Target, a P-II family nitrogen regulatory protein from Maricaulis: MTGWKTCLRVELEVDAVQVDQVETRIEALGVTGWIVLSAHSGRSADGRWSRAGQVTASGRRMLVVFTITTALAETIRDALQDEMVRLNGEIVTYPVMTP

Starting design, an 87-residue minibinder: SKRKATIKDLEELIKALEEGESAEAIKNKAKAVLESAGSLADQEVRAIRNFAKSLDKDPEAGKGSKEQKIMIRLLKAILREKEEEEQ

The two are predicted to dock like this:
Amino acid sequence: MTGWKTCLRVELEVDAVQVDQVETRIEALGVTGWIVLSAHSGRSADGRWSRAGQVTASGRRMLVVFTITTALAETIRDALQDEMVRLNGEIVTYPVMTP
Amino acid sequence: SKRKATIKDLEELIKALEEGESAEAIKNKAKAVLESAGSLADQEVRAIRNFAKSLDKDPEAGKGSKEQKIMIRLLKAILREKEEEEQ
Repeated sequence: MTGWKTCLRVELEVDAVQVDQVETRIEALGVTGWIVLSAHSGRSADGRWSRAGQVTASGRRMLVVFTITTALAETIRDALQDEMVRLNGEIVTYPVMTP
Repeated sequence: SKRKATIKDLEELIKALEEGESAEAIKNKAKAVLESAGSLADQEVRAIRNFAKSLDKDPEAGKGSKEQKIMIRLLKAILREKEEEEQ
């Protein structure tokens, strides 16, 4: 693929109250841009779930999404994996091609 | 060559972190890496710069901390990439 390079797409799932500390953390790790998406509804593997009417604004599930270089990939996973467990969050990564 | 100077600067910074050198020594070596490394990605530059700045608030962040371990791993990943480019 001419001019395209492999990068890593990262998705962090956390409660809304935790987004600020996650943003501070990834910014410190060198991430330069991300989006934050609010989950409308969902269900976790352990039976917990975020629904309209049962979740306060502070309890809404949020998805923080960004792309990193391959050099940052291992360090980002290591830096965030333990934190996501502690926050009862999730981290998912997958390879992408970007221009 | 500048690439070999960058590799040396990366090696010296990694060693300083692993040996627990002073915050001042680590900041100086980070500056050297940033000045000699014309091909670092913006995210990598920011990560190194942010770590160096964090030592102003907490000089012990470079001594056995999780932040130090994360920085060592990043620097080693960059070093491996630079060494592969030299081949």

The site lay on two target helices, one carrying Arg25, Glu27 and Leu29 and the other running through Ala71, Leu72, Thr75 and Ala79. Beside them were Gly30 and Thr32 in a loop, and a strand leading to Thr69. The binder approached with its third helix, including Gln43 and Asn50, and its fourth, including Ile70 and Leu74. All structures and effects on binding described here were computed, not measured. Each candidate was made from the template, meaning the best design up to that point, and compared with it.

## Candidate 1: positions 41, 80 and 81

The binder with A41L+R80N+E81D was predicted to underperform the template. Arg80 had formed a salt bridge with target Glu74, while Ala41 and Glu81 had only grazed the target near Thr69, Thr70 and Ala71. Asparagine lacks the charge for that bridge, but the complex could not be modelled reliably and no single mutation could be blamed. The starting design remained the template.

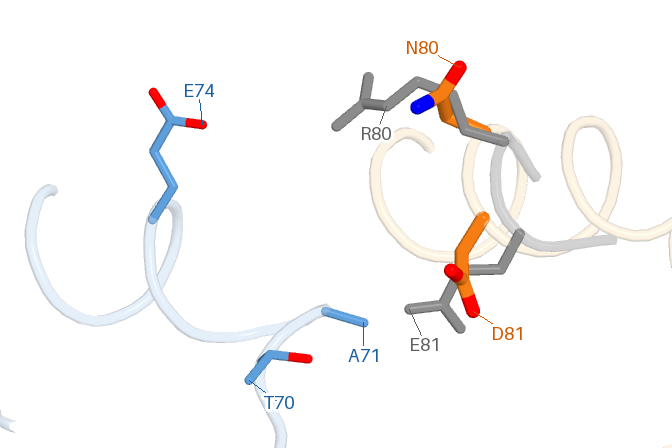
E81D and R80N near target Thr70, Ala71 and Glu74, with old side chains gray, new ones orange and target residues blue. Here and below, any dashes link polar atoms that lie close in one sampled model; only those that persist from model to model count as bonds in the text.

## Candidate 2: position 74

L74Q left predicted binding about the same. Leu74, in the fourth helix, had rested against target Ala71 and Leu72. Glutamine lay against target Leu72 and Thr75 and hydrogen-bonded to Thr75 and the Leu29 backbone. Elsewhere, binder Ile78 gained contact with target Leu72, and binder Ile70 left target Ala79. The hydrogen bonds may just have repaid the cost of burying a polar group. The mutation was not kept.

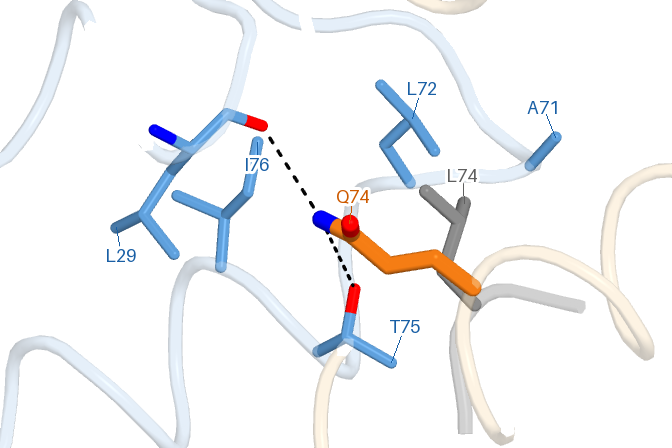
L74Q among target Leu29, Ala71, Leu72, Thr75 and Ile76.

## Candidate 3: position 74

Following L74F, predicted binding was reduced, and the mutation was dropped. No dependable model showed what replaced leucine's contacts with target Ala71 and Leu72. Since glutamine had been tolerated, the size and rigidity of the aromatic ring seemed a likelier problem than polarity.

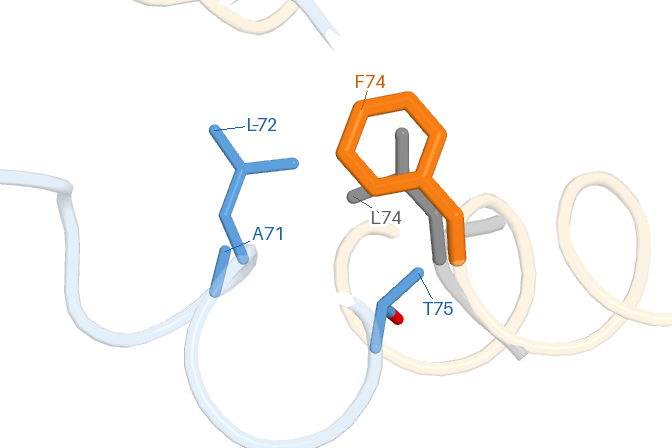
L74F beside target Ala71, Leu72 and Thr75.

## Candidate 4: position 66

The binder with K66M roughly matched the template in predicted binding. Lys66, in the fourth helix, had placed its positive charge near target Arg25. Methionine removed that pairing and lay against target Arg25 and Glu83. Binder Glu67 and Ile70 also settled against Arg25, and binder Arg46 gained a hydrogen bond to the target Gly30 backbone, while binder Gln43 lost its bond to the Thr67 backbone. These changes may have offset one another, and Lys66 stayed.

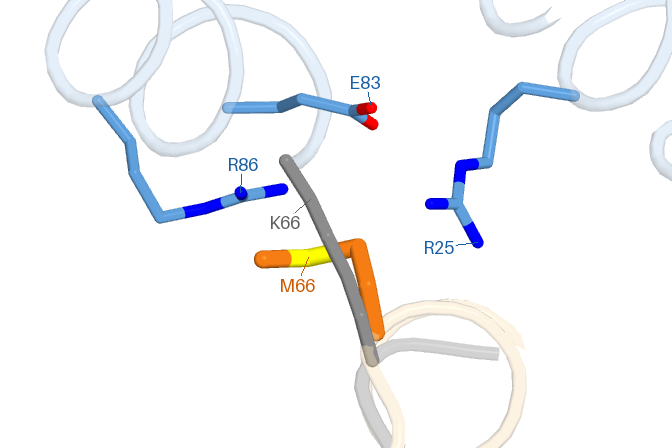
K66M near target Arg25, Glu83 and Arg86, with the old binder laid onto the new pose.

## Candidate 5: position 5

A5S gave a far better predicted binder. Neither alanine nor serine at this position in the first helix made steady contact with the target, and the one contact gained was between binder Ala77 and target Glu74. The contacts did not explain so large an effect, though a subtle shift in the binder's fold was possible. This candidate became the template.

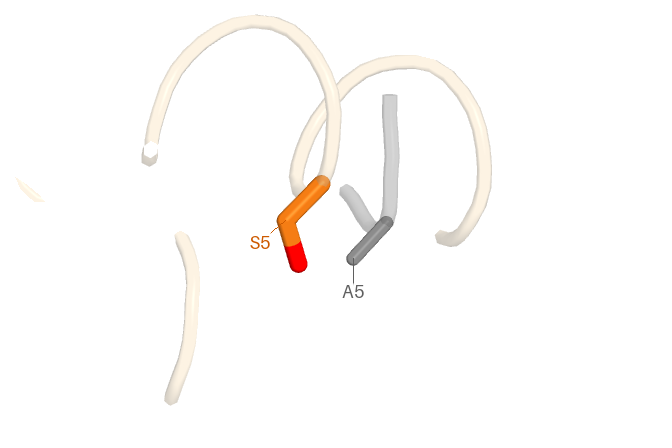
A5S, with no target residue close enough to be drawn.

## Candidate 6: position 81

Following E81F, predicted binding was sharply reduced. In the new template, Glu81 of the fourth helix hydrogen-bonded to target Thr70 and the Ala71 backbone. Phenylalanine covered the same residues but could form neither bond, and binder Glu44 also lost its hydrogen bond to target Thr69. Packing shifted elsewhere, with gains along the third helix and losses along the fourth. This edge of the site appeared to suit a polar group better than a ring, so Glu81 was retained.

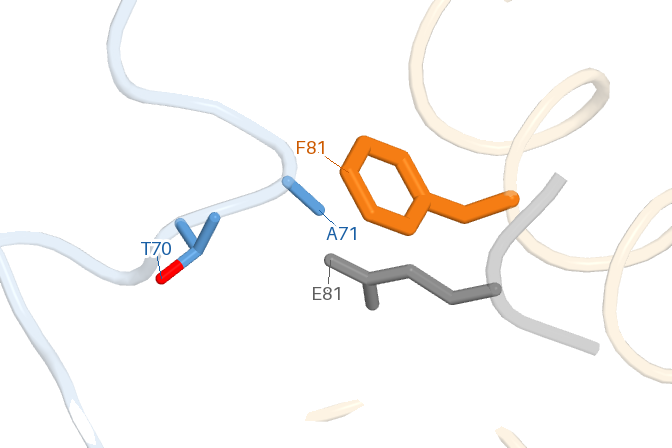
E81F against target Thr70 and Ala71.

## Candidate 7: positions 42, 44 and 80

The binder with D42E+E44L+R80V was predicted to fall far short of the template. Asp42 had only brushed target Thr32, but Glu44 had hydrogen-bonded to target Thr69 and Arg80 had paired with target Glu74. Leucine and valine cannot supply those polar interactions. Without a reliable model or separate mutations, the cause remained uncertain, and the set was discarded.

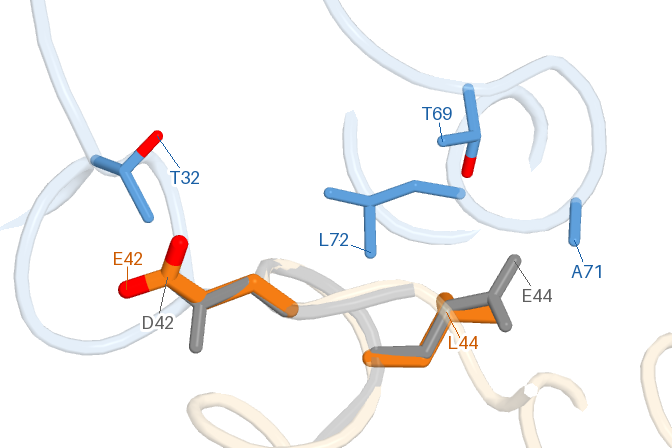
E44L and D42E near target Thr32, Thr69, Ala71 and Leu72.

## Candidate 8: positions 47, 70 and 73

A47L+I70L+R73K gave a better predicted binder. Ala47, in the third helix, had scarcely reached target Leu29 and Gly30, whereas leucine packed against Leu29. Leu70 kept isoleucine's contact with target Ala79 but not with Thr75. Lys73 only grazed target Thr75, giving up arginine's packing there and on Glu74, along with its salt bridge to target Asp78.

Binder Gln43 traded a hydrogen bond to the target Thr67 backbone for one to the Leu29 backbone and packed against Thr69, to which binder Glu44 lost its bond. Binder Lys66 now lay near target Arg86 instead of Arg25. Filling the space over Leu29 was a plausible source of the gain, although no mutation was isolated. All three entered the template.

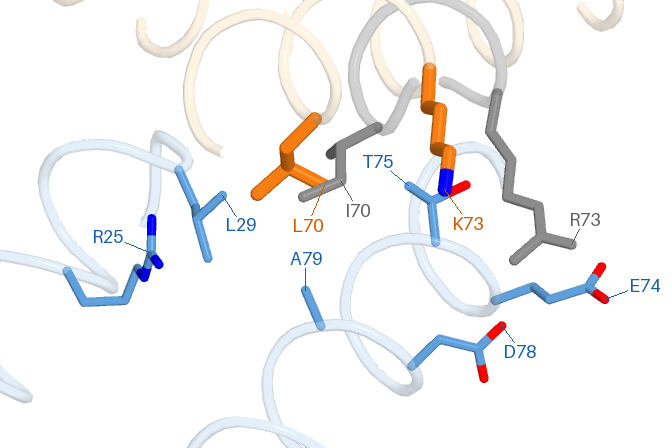
I70L and R73K near target Arg25, Leu29, Glu74, Thr75, Asp78 and Ala79.

## Candidate 9: position 70

Following L70V, predicted binding was reduced. Valine still met target Ala79, as leucine had, so no lost contact accounted for the result. Being shorter, it may have buried less nonpolar surface against the target helix. Leu70 stayed.

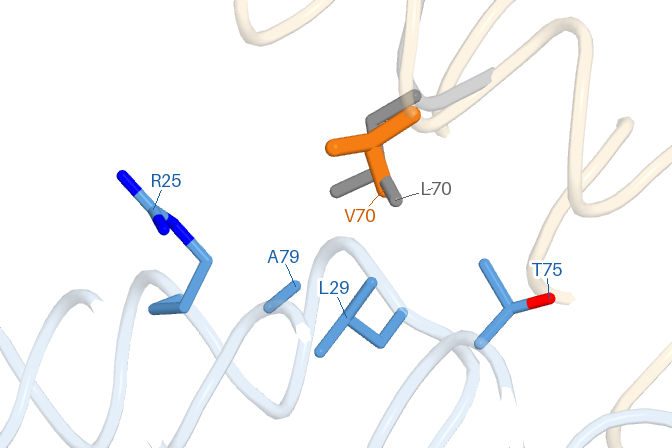
L70V near target Arg25, Leu29, Thr75 and Ala79.

## Candidate 10: position 47

The binder with L47M was predicted to underperform the template. Methionine preserved leucine's contact with target Leu29 and also reached Leu72, while binder Arg46 gained a hydrogen bond to the target Gly30 backbone. Added contacts thus did not guarantee improvement. The flexible, unbranched chain may have fitted less snugly, and it was not adopted.

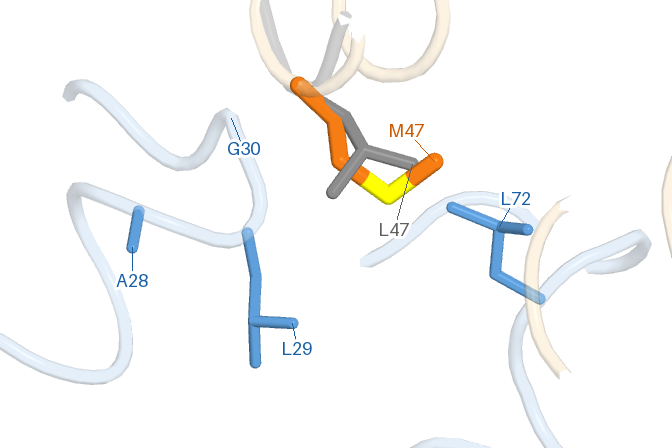
L47M beside target Ala28, Leu29, Gly30 and Leu72.

## Candidate 11: position 47

L47V produced a far worse predicted binder. Valine, like leucine, touched target Leu29, leaving the large drop unexplained by contacts alone. It is shorter and branches next to the backbone, which suits helices less well. Together with methionine, it suggested that this position needed leucine's shape as well as its hydrophobicity. Leu47 was retained.

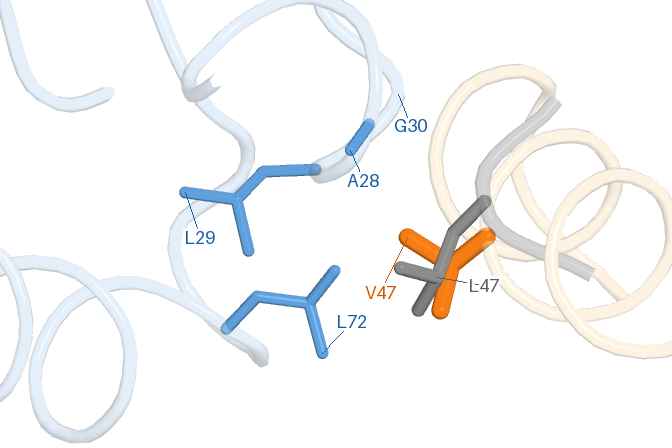
L47V beside target Ala28, Leu29, Gly30 and Leu72.

## Candidate 12: position 43

Following Q43E, predicted binding fell steeply. Gln43, in the third helix, had hydrogen-bonded to the backbones of target Leu29 and Thr69 while nestling against Gly30, Ile68, Thr69 and Leu72. Glutamate kept the Thr69 backbone bond and the Gly30 contact, but shifted toward target Thr32 and Thr70, bonding to the Thr69 and Thr70 side chains. Binder Leu74 also lost target Ile76, while binder Leu47 reached Leu72.

Glutamine's amide can both donate and accept hydrogen bonds, whereas charged glutamate only accepts and is costly to bury. That probably explained the lost Leu29 bond and the retreat from Ile68 and Leu72. The template was unchanged.

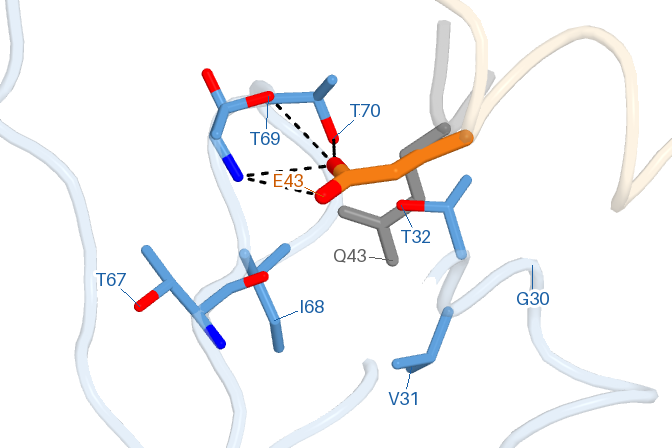
Q43E among target Gly30, Thr32, Ile68, Thr69 and Thr70.

## Candidate 13: positions 44, 73 and 74

The binder with E44K+K73R+L74M was predicted to trail the template by a wide margin. Glu44 had leaned on target Leu72, which lysine hardly reached. Arg73 restored the salt bridge to target Asp78 and firmer contact with Thr75. Met74 kept leucine's contacts with target Leu72 and Thr75 but exchanged Ile76 for Leu29. Binder Gln43 lost its bond to the target Leu29 backbone. The recovered salt bridge was evidently not enough, though the loss could not be assigned to one mutation. None was kept.

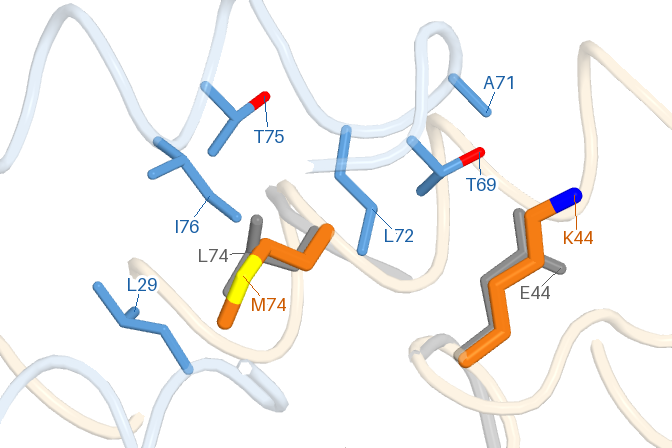
L74M and E44K near target Leu29, Thr69, Ala71, Leu72, Thr75 and Ile76.

## Candidate 14: position 46

R46T made essentially no difference to predicted binding. From the third helix, threonine lay against target Gly30 and Thr32 just as arginine had. Neither length nor positive charge seemed necessary to cover this loop. With nothing gained, Arg46 stayed.

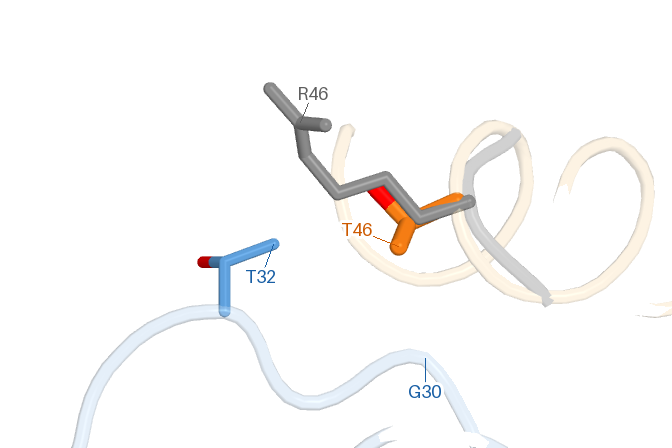
R46T against target Gly30 and Thr32.

## Candidate 15: positions 47, 50 and 70

Following L47M+N50R+L70M, predicted binding was greatly reduced. The replaced leucines had covered target Leu29 and Ala79, and Asn50 had hydrogen-bonded to the target Glu27 backbone. The new complex could not be modelled with confidence. L47M had been unfavorable alone, but the shares of the other two mutations were unknown. The set was discarded.

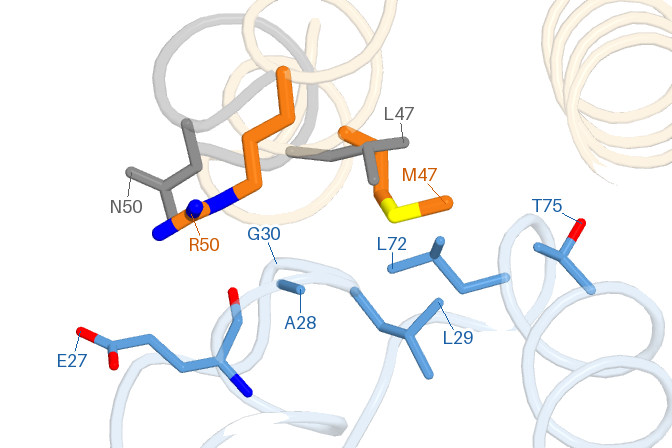
L47M and N50R near target Glu27, Ala28, Leu29, Gly30, Leu72 and Thr75.

## Candidate 16: position 43

The binder with Q43F was predicted to bind far more weakly than the template, and no trustworthy pose emerged. Phenylalanine cannot reproduce glutamine's hydrogen bonds to the target Leu29 and Thr69 backbones, and its ring may have crowded Gly30 and Ile68. As with glutamate, the result pointed to a need for a neutral amide. Gln43 remained.

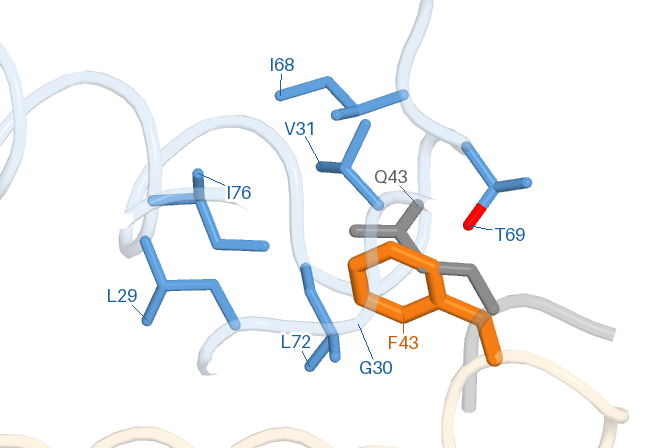
Q43F among target Leu29, Gly30, Val31, Ile68, Thr69, Leu72 and Ile76.

## Candidate 17: position 78

I78K yielded a far worse predicted binder. Ile78, in the fourth helix, had packed against target Leu72, which lysine only skimmed. Binder Gln43 also lost its packing against target Ile68, Thr69 and Leu72 and moved toward Thr70. New hydrogen bonds from binder Glu44 to target Thr70 and from binder Arg46 to the Gly30 backbone did not compensate. A charge beside Leu72 probably unsettled the hydrophobic center of the interface, and the mutation was dropped.

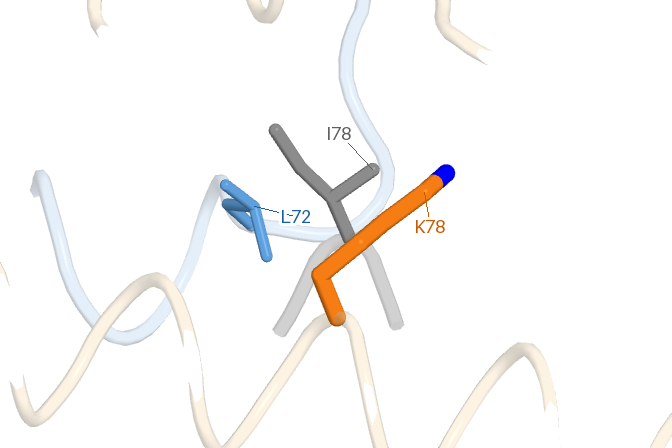
I78K beside target Leu72.

## Candidate 18: positions 44, 47 and 78

Following E44T+L47N+I78L, predicted binding dropped sharply. Glu44 and Ile78 had flanked target Leu72, and Leu47 had covered target Leu29. No reliable model showed the new contacts. Polar asparagine was a plausible liability, given the sensitivity of position 47, but its effect could not be separated from the others. The template stood.

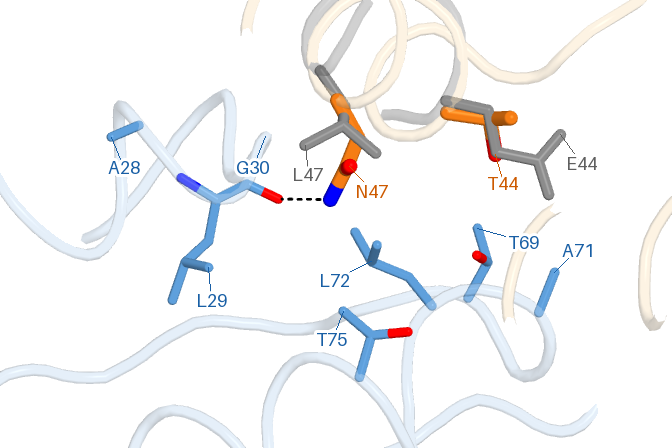
L47N and E44T near target Ala28, Leu29, Gly30, Thr69, Ala71, Leu72 and Thr75.

## The final design

The best design was candidate 8, carrying A5S+A47L+I70L+R73K. Its interface was modelled with confidence, and it was predicted to bind far better than the starting design.

Final sequence: SKRKSTIKDLEELIKALEEGESAEAIKNKAKAVLESAGSLADQEVRLIRNFAKSLDKDPEAGKGSKEQKLMIKLLKAILREKEEEEQ

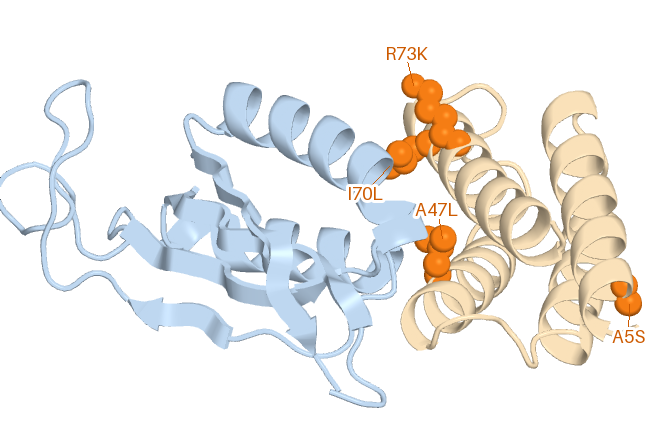
The whole final complex, with the target pale blue, the binder pale orange and side chains that differ from the start shown as orange spheres.

The predictions favored a binder that covered the target's hydrophobic patch with well-fitted aliphatic side chains: Leu47 on target Leu29, Leu70 on Ala79, Leu74 on Leu72, Thr75 and Ile76, and Ile78 on Leu72. Beside these, they favored the neutral amide of binder Gln43, bonded to the target Leu29 and Thr69 backbones. Binder Glu81 was preferred to phenylalanine, and Ser5 to alanine for reasons the contacts left unclear. Binder Glu44 and Asn50 also met the target but were never changed alone. There was latitude for threonine at binder position 46 and, in the starting design, for methionine at 66 and glutamine at 74.

The choices the predictions argued against in the binder were aromatic rings at 43, 74 and 81, glutamate at 43, lysine at 78, valine at 47 or 70, and methionine at 47. Close fit around target Leu29 and Leu72 appeared to matter more than extra contacts or salt bridges at the rim.